The starting design was a 90-residue minibinder that rested its third and fourth helices against the FAD assembly factor SdhE from Rhodobacterales. Nothing here was measured in an assay: the structures and all effects on binding are a model's predictions.

Target sequence: MTDVEINTLKRLRLRSWRRGMKEMDLILGSYADAHLADLDAGTIELYEEMLTENDQELYRWVSGQAAPPPRFAPLVSEITAHMSDGLNKSRSS

Starting binder sequence: SIEAYFRELISLFDYLSKRIDDPELRRIGKEVKSLKENRKSPKEGLDIATPLNARLQNLKASVGASPEDKKTMKKMIRIFDEIELELHNA

Computed backbone of the complex, before any changes:
């Protein structure tokens, strides 16, 4: 992995954890920690674009209150699946 | 460099302010200029930068702007993220 690619992942992980809304910190930050390094380049670009949206819109999408723009729908689905897995693993203790 | 990112970001704020007459855009741009000149530490700078970036994201969501100007705002957010990373790592 090049220095540019490493820097991109660090930047996006930081942005995922540094939101203006606690719920979005936890949702996006935990997803980024678990999955960001495994995403292909095209998906990384979509993720970066999605991160430029404000927290109120992002929250509406991940909570199911609104449909995301079609280009973000697969990412939002992956993020909500991660949220569900985290809750299930937490309960299995 | 962080100084190059600040110069580019400020240039884009100045450019966009000529296209969009919006007081919040101007306020954020003024605070970015102050952040460049007046931050006392990387950590303090990061703690100032994060809310400003969130305000820019909020503005992008609410402002009646062309697709081209919203694309410029996406670029500004990306540069802002680079600044935050540099402050984080300093």
């Amino acid at each position: 992995m090049t220095d540019v690619e490493i820097n991109t992942l660090k930047r996006l992980r930081l942005r995922s954890w540094r939101r203006g809304m606690k719920e979005m910190d936890l949702i996006l930050g935990s997803y980024a920690d678990a999955h960001l390094a495994d995403l292909d380049a095209g998906t990384i670009e979509l993720y970066e674009e999605m991160l430029t949206e404000n927290d109120q819109e992002l929250y509406r999408w991940v909570s199911g209150q609104a449909a995301p723009p079609p280009r973000f729908a697969p990412l939002v689905s992956e993020i909500t699946a991660h949220m569900s897995d985290g809750l299930n693993k937490s309960r299995s203790s | 460099s962080i100084e190059a990112y600040f110069r580019e970001l400020i240039s884009l704020f100045d450019y966009l302010s000529k296209r969009i007459d919006d007081p919040e855009l101007r306020r954020i741009g003024k605070e970015v200029k102050s952040l460049k000149e007046n931050r006392k530490s990387p950590k303090e700078g990061l703690d100032i930068a994060t809310p400003l970036n969130a305000r820019l994201q909020n503005l992008k969501a609410s402002v009646g702007a062309s697709p081209e100007d919203k694309k410029t705002m996406k670029k500004m957010i990306r540069i802002f993220d680079e600044i935050e990373l540099e402050l984080h790592n300093a």

The site on the target had a basic side, formed by K10, R11, R15, R18 and R19 with the hydrophobic L14 among them, and an acidic and polar side running from E48 to D55. On the basic side, the binder's D47, D81, E82 and E84 formed salt bridges with arginines, while its L85 and H88 lay against L14. On the acidic side, the binder's K60, K74 and R78 paired with the target's E53, E49 and E48, respectively. Each trial made one or more swaps in the running best, which at first was this starting binder.

The first trial combined A61->F with L85->V, and predicted binding was greatly reduced. The binder's A61, on helix 3, had sat against target N54, and its L85, on helix 4, against target K10, R11 and L14. The variant could not be placed reliably, so its contacts are unknown. Phenylalanine may have crowded a spot suited to a methyl group, or valine may have been too short to stand in for leucine.

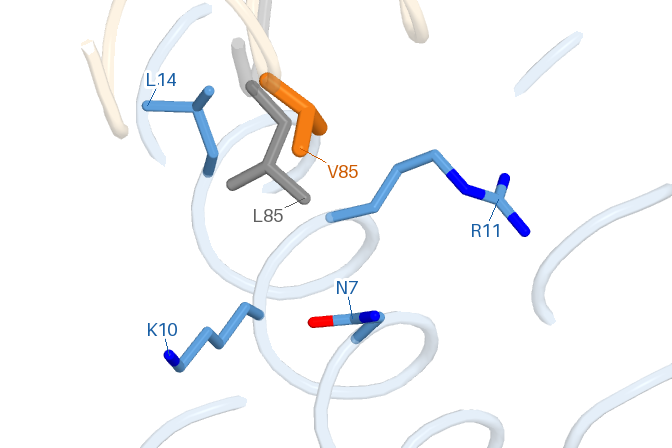
The L85->V swap beside target N7, K10, R11 and L14, with the old side chain in gray, the new one in orange and the target's residues in blue. In every panel, a dashed line is a polar contact in that particular model; the discussion ignores those that don't recur across predictions.

Trial 2 made the single swap E82->Y on helix 4, which scored below the running best. The glutamate had formed a salt bridge with target R11 and a hydrogen bond with target N7. Tyrosine still lay against R11 and hydrogen-bonded to it, but the charge pairing and the link to N7 were gone. In this setting, the ring apparently did not make up for them.

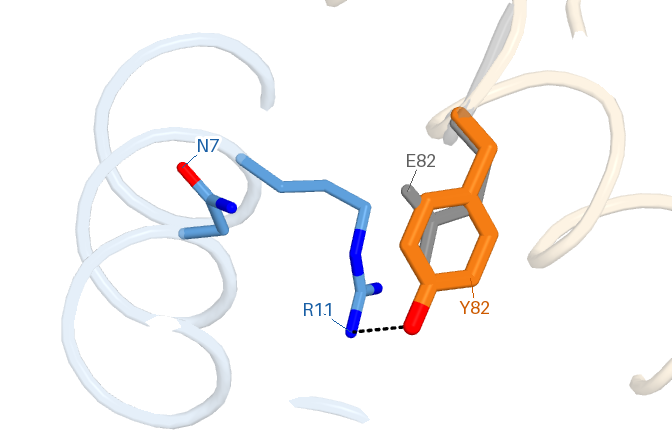
The E82->Y swap with target N7 and R11.

With N53->A and K60->R, both on helix 3, computed binding went down sharply in trial 3. The binder's N53 had rested on target R15, which alanine hardly reached. Its K60 had formed a salt bridge with target E53, whereas arginine only grazed T52 and E53. Elsewhere, binder Q57 moved its hydrogen bond from target R19 to the backbone of L51, and binder E82 lost its bond to target N7. Keeping a charge does not guarantee keeping a salt bridge, since arginine and lysine differ in reach and shape.

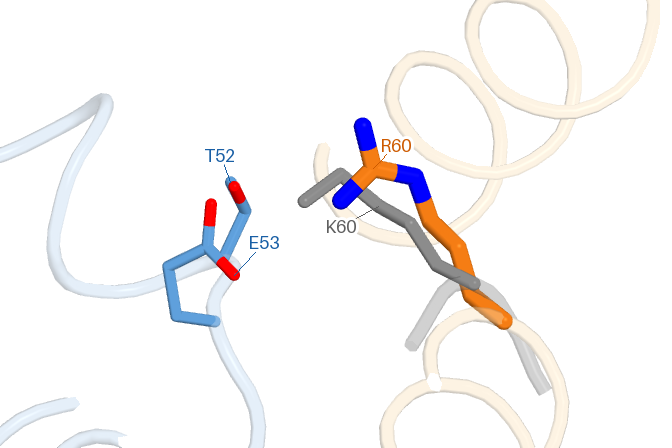
The K60->R swap with target T52 and E53.

Trial 4 tested Q57->L on helix 3, and predicted binding was weaker. Glutamine had hydrogen-bonded to target R19 and lain against N54. Leucine touched target T52 instead, and the neighboring binder residue N58 lost its hydrogen bond to N54. These target loops are polar, so a side chain unable to form hydrogen bonds was probably a poor match.

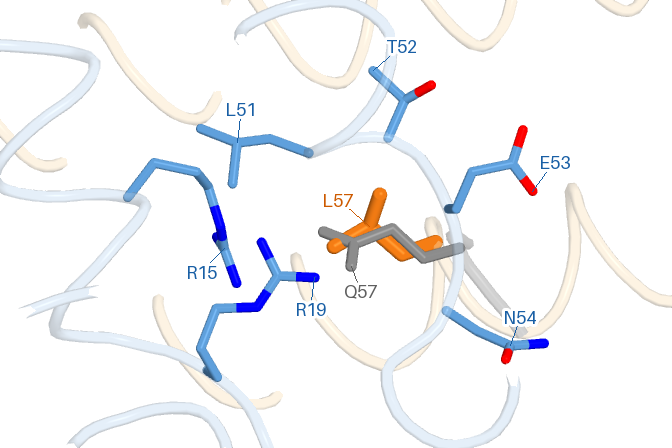
The Q57->L swap among target R15, R19 and L51 through N54.

In trial 5, T50->D together with K74->N was strongly disfavored by the calculation. The binder's T50 had hydrogen-bonded to target R18, and its K74 had paired with target E49 while touching T52. No dependable arrangement of the complex emerged. An aspartate near R18 might look attractive, but the swaps disturbed both sides of the site at once, and their effects cannot be separated.

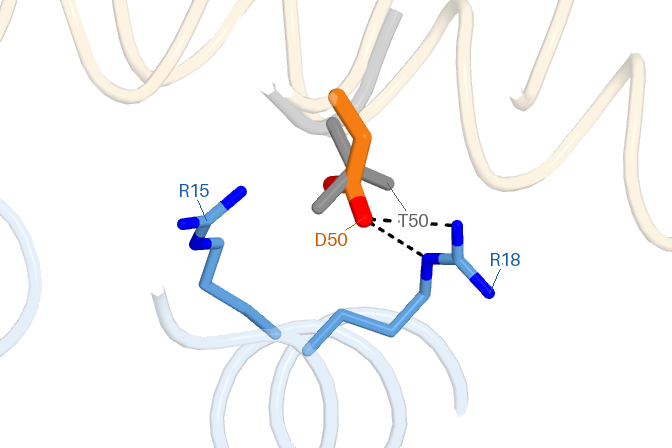
The T50->D swap with target R15 and R18.

Trial 6 introduced E82->R and E84->G on helix 4, leaving predicted binding essentially unchanged. The new arginine lay against target R11, placing like charges together where a salt bridge had been. Glycine gave up the bridges to target R15 and R18 and merely brushed L14, and binder N53 slipped off R15. The contacts do not explain why this was tolerated, though the result suggests that neither glutamate was indispensable. The starting design remained the running best.

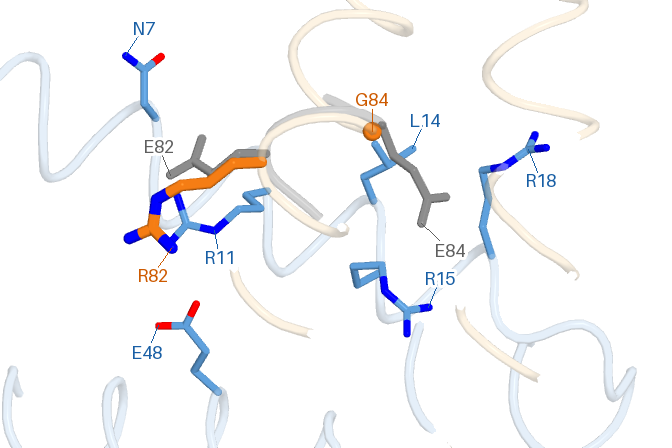
The E82->R and E84->G swaps near target N7, R11, L14, R15 and R18.

D47->S and K60->R, paired in trial 7, scored far below the running best. The original residues had formed salt bridges from helix 3, binder D47 with target R18 and binder K60 with target E53. The variant's position was too uncertain to read contacts from. Serine cannot supply the aspartate's charge, but the arginine swap could equally have been responsible.

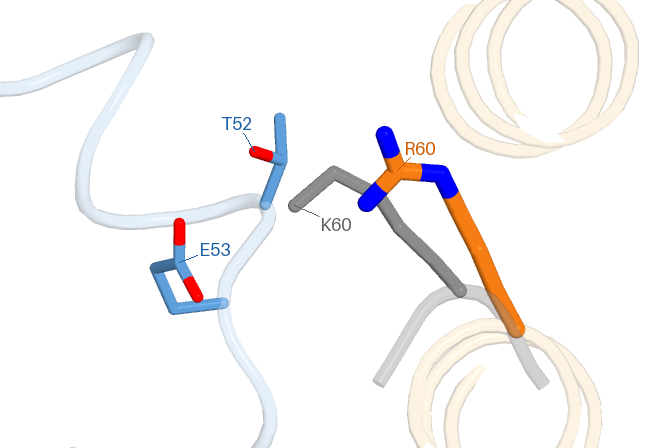
The K60->R swap beside target T52 and E53.

Trial 8 combined Q57->F with K60->R, and predicted binding was much weaker. The model found no convincing way to seat this binder. Phenylalanine could not have reproduced the glutamine's hydrogen bond to target R19, and the pairing with target E53 may also have suffered. K60->R had now appeared repeatedly in poor variants, which made it suspect, although it had never been tested alone.

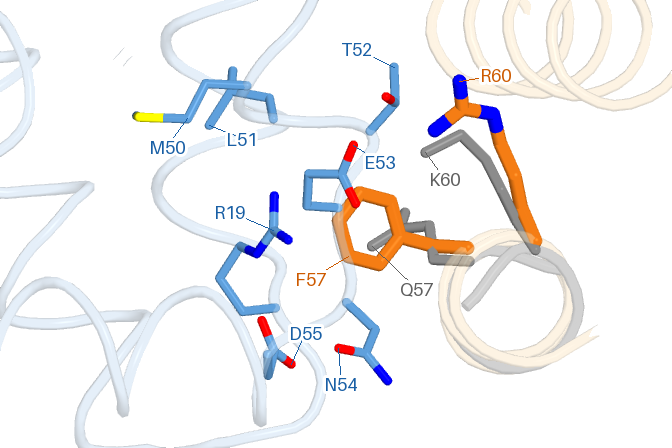
The Q57->F and K60->R swaps, laid onto the earlier design's pose, with target R19 and M50 through D55.

In trial 9, E82->Y was combined with L85->F, and predicted binding improved. Tyrosine again lay against target R11 and hydrogen-bonded to it. Phenylalanine contacted target K10 and R11, where leucine had also reached L14. Binder N53 no longer rested on target R15, nor binder D81 on R11. Because E82->Y alone had been disfavored, the gain points to L85->F, at least in the tyrosine's company. A broad ring plausibly suits the long aliphatic stems of lysine and arginine. Both swaps were carried into the new running best.

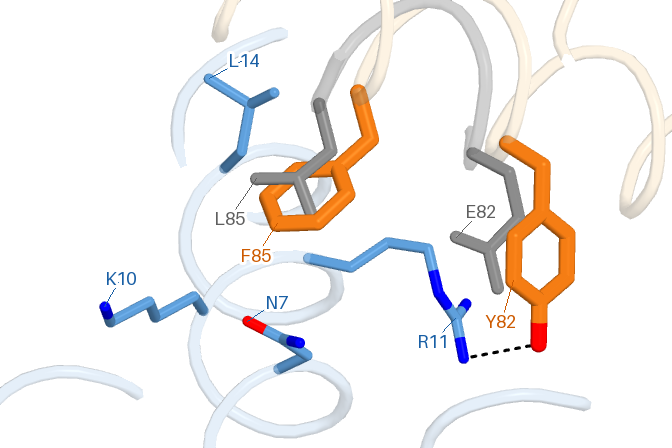
The L85->F and E82->Y swaps with target N7, K10, R11 and L14.

Trial 10 made Q57->R alone, and computed binding went up. Glutamine had touched target N54 and hydrogen-bonded to R19, whereas arginine stretched along target T52, E53 and N54. This brought its charge close to target R15 and R19, but the wider contact seems to have outweighed any repulsion. Unlike the leucine tried earlier, arginine offered both length and a polar tip for this partly acidic loop. The swap was kept.

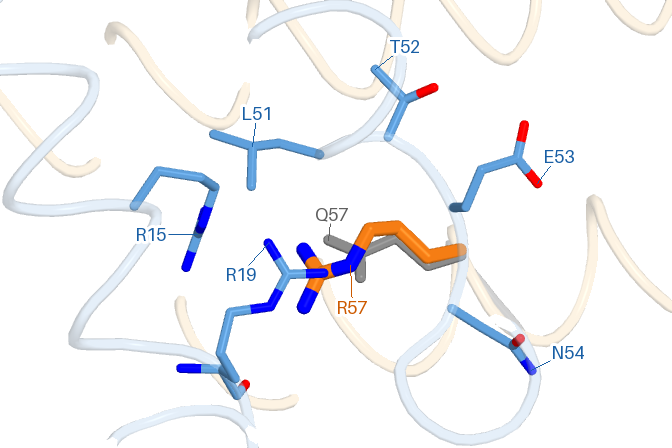
The Q57->R swap among target R15, R19, T52, E53 and N54.

R78->Y and E84->M, both on helix 4, scored above the running best in trial 11. Tyrosine replaced a salt bridge to target E48 with packing against E48 and T52, and methionine replaced a salt bridge to target R15 with packing along that arginine. Helix 3 gained as well: binder N53 hydrogen-bonded to target R15, and binder R57 acquired a hydrogen bond to the backbone of target E53 and a salt bridge with D55. The uncharged side chains may have let both helices settle more closely, though neither swap can be credited alone. Both joined the running best.

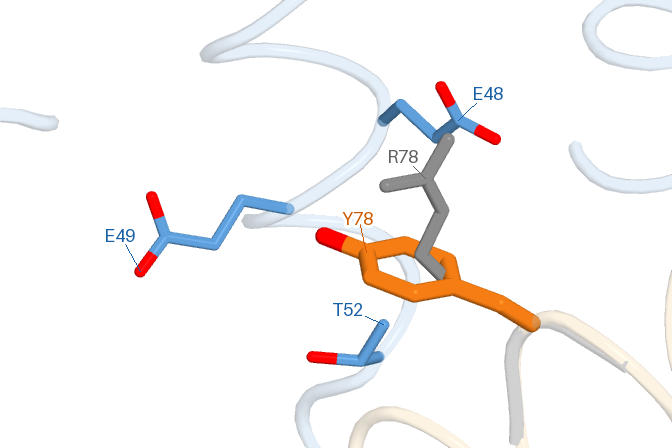
The R78->Y swap with target E48, E49 and T52.

Trial 12 tried L46->F with M84->Q, which greatly reduced predicted binding. Phenylalanine kept the leucine's contact with target R18 and added L14, while glutamine hydrogen-bonded to target R15 where methionine had packed. However, binder D47 and T50 lost their salt bridge and hydrogen bond to R18, and binder N53 lost its bond to R15. Reasonable local contacts appear to have come at the expense of the polar network on helix 3.

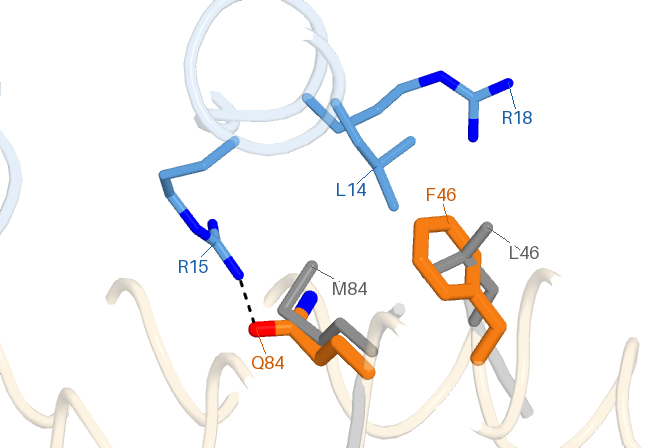
The M84->Q and L46->F swaps with target L14, R15 and R18.

For L46->R plus R57->K in trial 13, computed binding went down steeply. No trustworthy complex was obtained. The binder's L46 had lain against target R18, so an arginine there may have been repelled. Lysine at binder position 57 preserved the charge but lacked the branched guanidinium group, which had probably helped R57 engage target D55 and the backbones of R19 and E53 together.

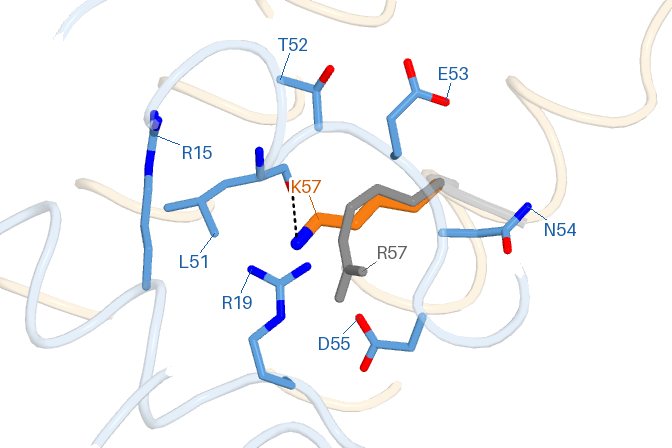
The R57->K swap among target R15, R19 and L51 through D55.

Trial 14 paired L46->I with K60->H, and the calculation strongly disfavored the result. How this variant would sit remained unresolved. Isoleucine branches closer to the backbone than leucine and may have fitted target R18 less well. Histidine, shorter than lysine and mostly neutral, would be unlikely to preserve the salt bridge with target E53.

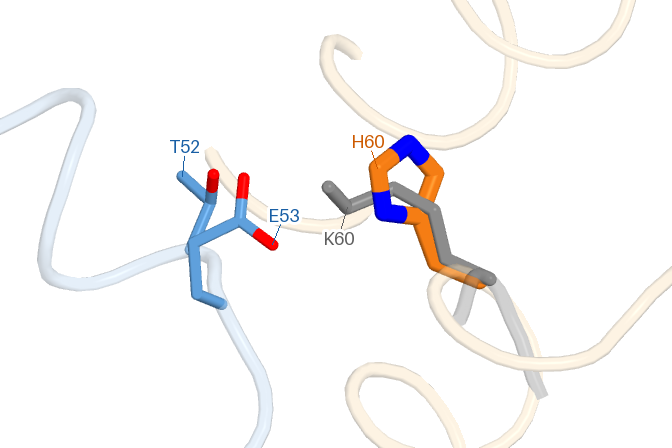
The K60->H swap, laid onto the earlier design's pose, with target T52 and E53.

In trial 15, Y78->I and Y82->E gave weaker predicted binding. Isoleucine kept the contact with target T52 but not with E48. The restored glutamate formed salt bridges with target R11 and R15, yet binder N53 and M84 both lost their contacts with R15. Added charge pairs were not enough, possibly because the glutamate drew R15 away from its other partners or because isoleucine covered less surface.

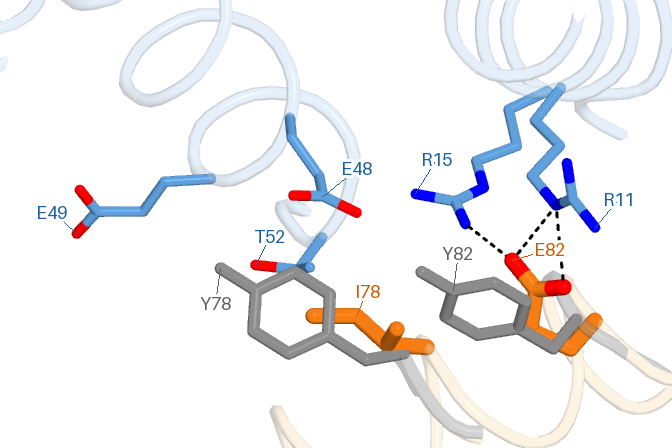
The Y78->I and Y82->E swaps with target R11, R15, E48, E49 and T52.

The variant of trial 16, carrying N53->E and F85->D, scored far below the running best. Glutamate found no lasting partner where asparagine had hydrogen-bonded to target R15. Aspartate formed a salt bridge with target R11, but the ring it replaced had spanned K10, R11 and L14 in the running best. Across the interface, binder K60 lost target T52 and E53 and binder R57 lost N54, although binder N58 gained a bond to the backbone of D55. Opposite charge was apparently no substitute for fit on the basic side.

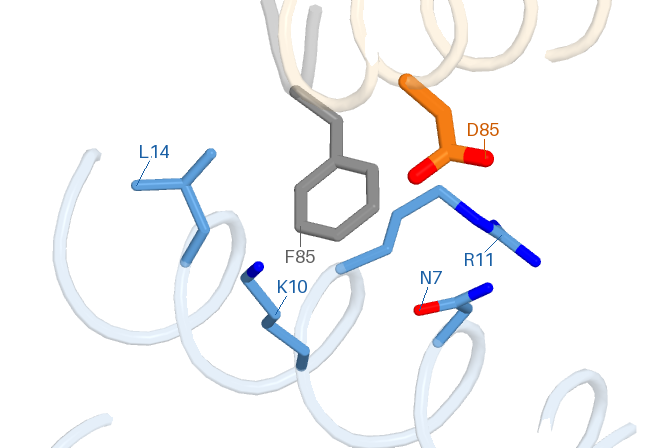
The F85->D swap with target N7, K10, R11 and L14.

Trial 17 made D47->N and K60->P, and predicted binding was much weaker. Asparagine turned the salt bridge with target R18 into a hydrogen bond. Proline made no persistent contact where lysine had engaged target T52 and E53, and, lacking a backbone amide hydrogen, it may have distorted helix 3. Nearby, binder R57 came away from target E53 and N54. New links from binder K74 to target T52 and E53, and from binder N58 to the D55 backbone, did not compensate.

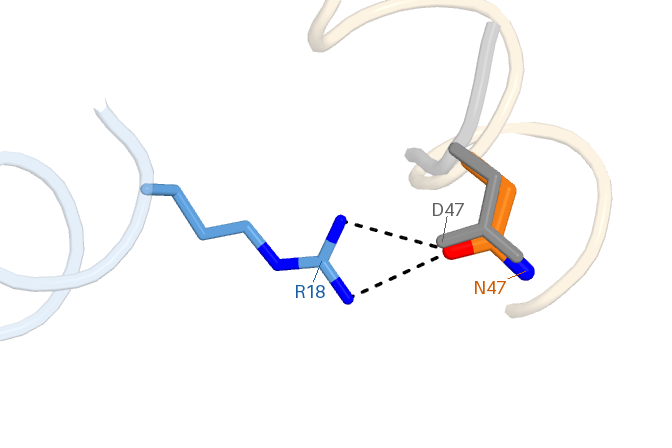
The D47->N swap with target R18.

With D47->I and F85->Q in trial 18, computed binding went down by a wide margin. The model could not settle on a placement for the binder. Isoleucine cannot form the aspartate's salt bridge with target R18, and glutamine offers less nonpolar surface than phenylalanine to target K10, R11 and L14, so either loss could have contributed.

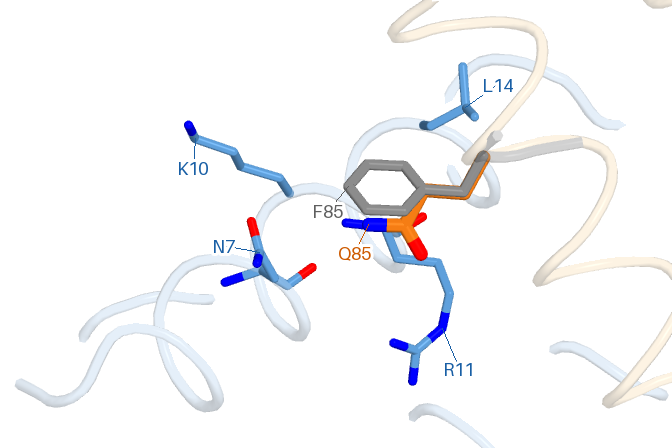
The F85->Q swap, laid onto the earlier design's pose, with target N7, K10, R11 and L14.

The best design overall came from trial 11 and carried Q57->R, R78->Y, E82->Y, E84->M and L85->F. Its predicted binding was far stronger than that of the start, and its interface was modelled with confidence.

Final binder sequence: SIEAYFRELISLFDYLSKRIDDPELRRIGKEVKSLKENRKSPKEGLDIATPLNARLRNLKASVGASPEDKKTMKKMIYIFDYIMFELHNA

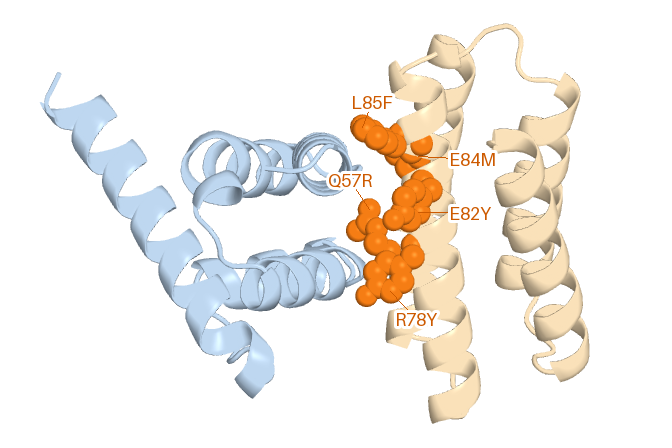
The whole final complex, with the target in pale blue, the binder in pale orange and the side chains that differ from the start as orange spheres.

Against this target, the predictions favor a binder whose helix 4 covers charged side chains with large, uncharged ones. The best-supported choice is phenylalanine at 85, over target K10, R11 and L14. Tyrosine at 82 against R11 was favored only in its company, while tyrosine at 78 against E48 and T52 and methionine at 84 against R15 were favored as a pair. Binder I77, D81 and H88 also lie in the interface but were never varied.

On helix 3, the predictions favor specific polar contacts, most clearly arginine at 57 along target T52 through D55. They also support keeping binder L46, D47 and T50 around target R18, N53 on R15, a small A61 beside N54, and the lysines at 60 and, on helix 4, 74 opposite E53 and E49, though that evidence comes from combined swaps. Designs fared poorly in the calculation when they had a nonpolar residue at 57, a small or polar one at 85, no acid at 47, or any of the replacements tried for lysine at 60.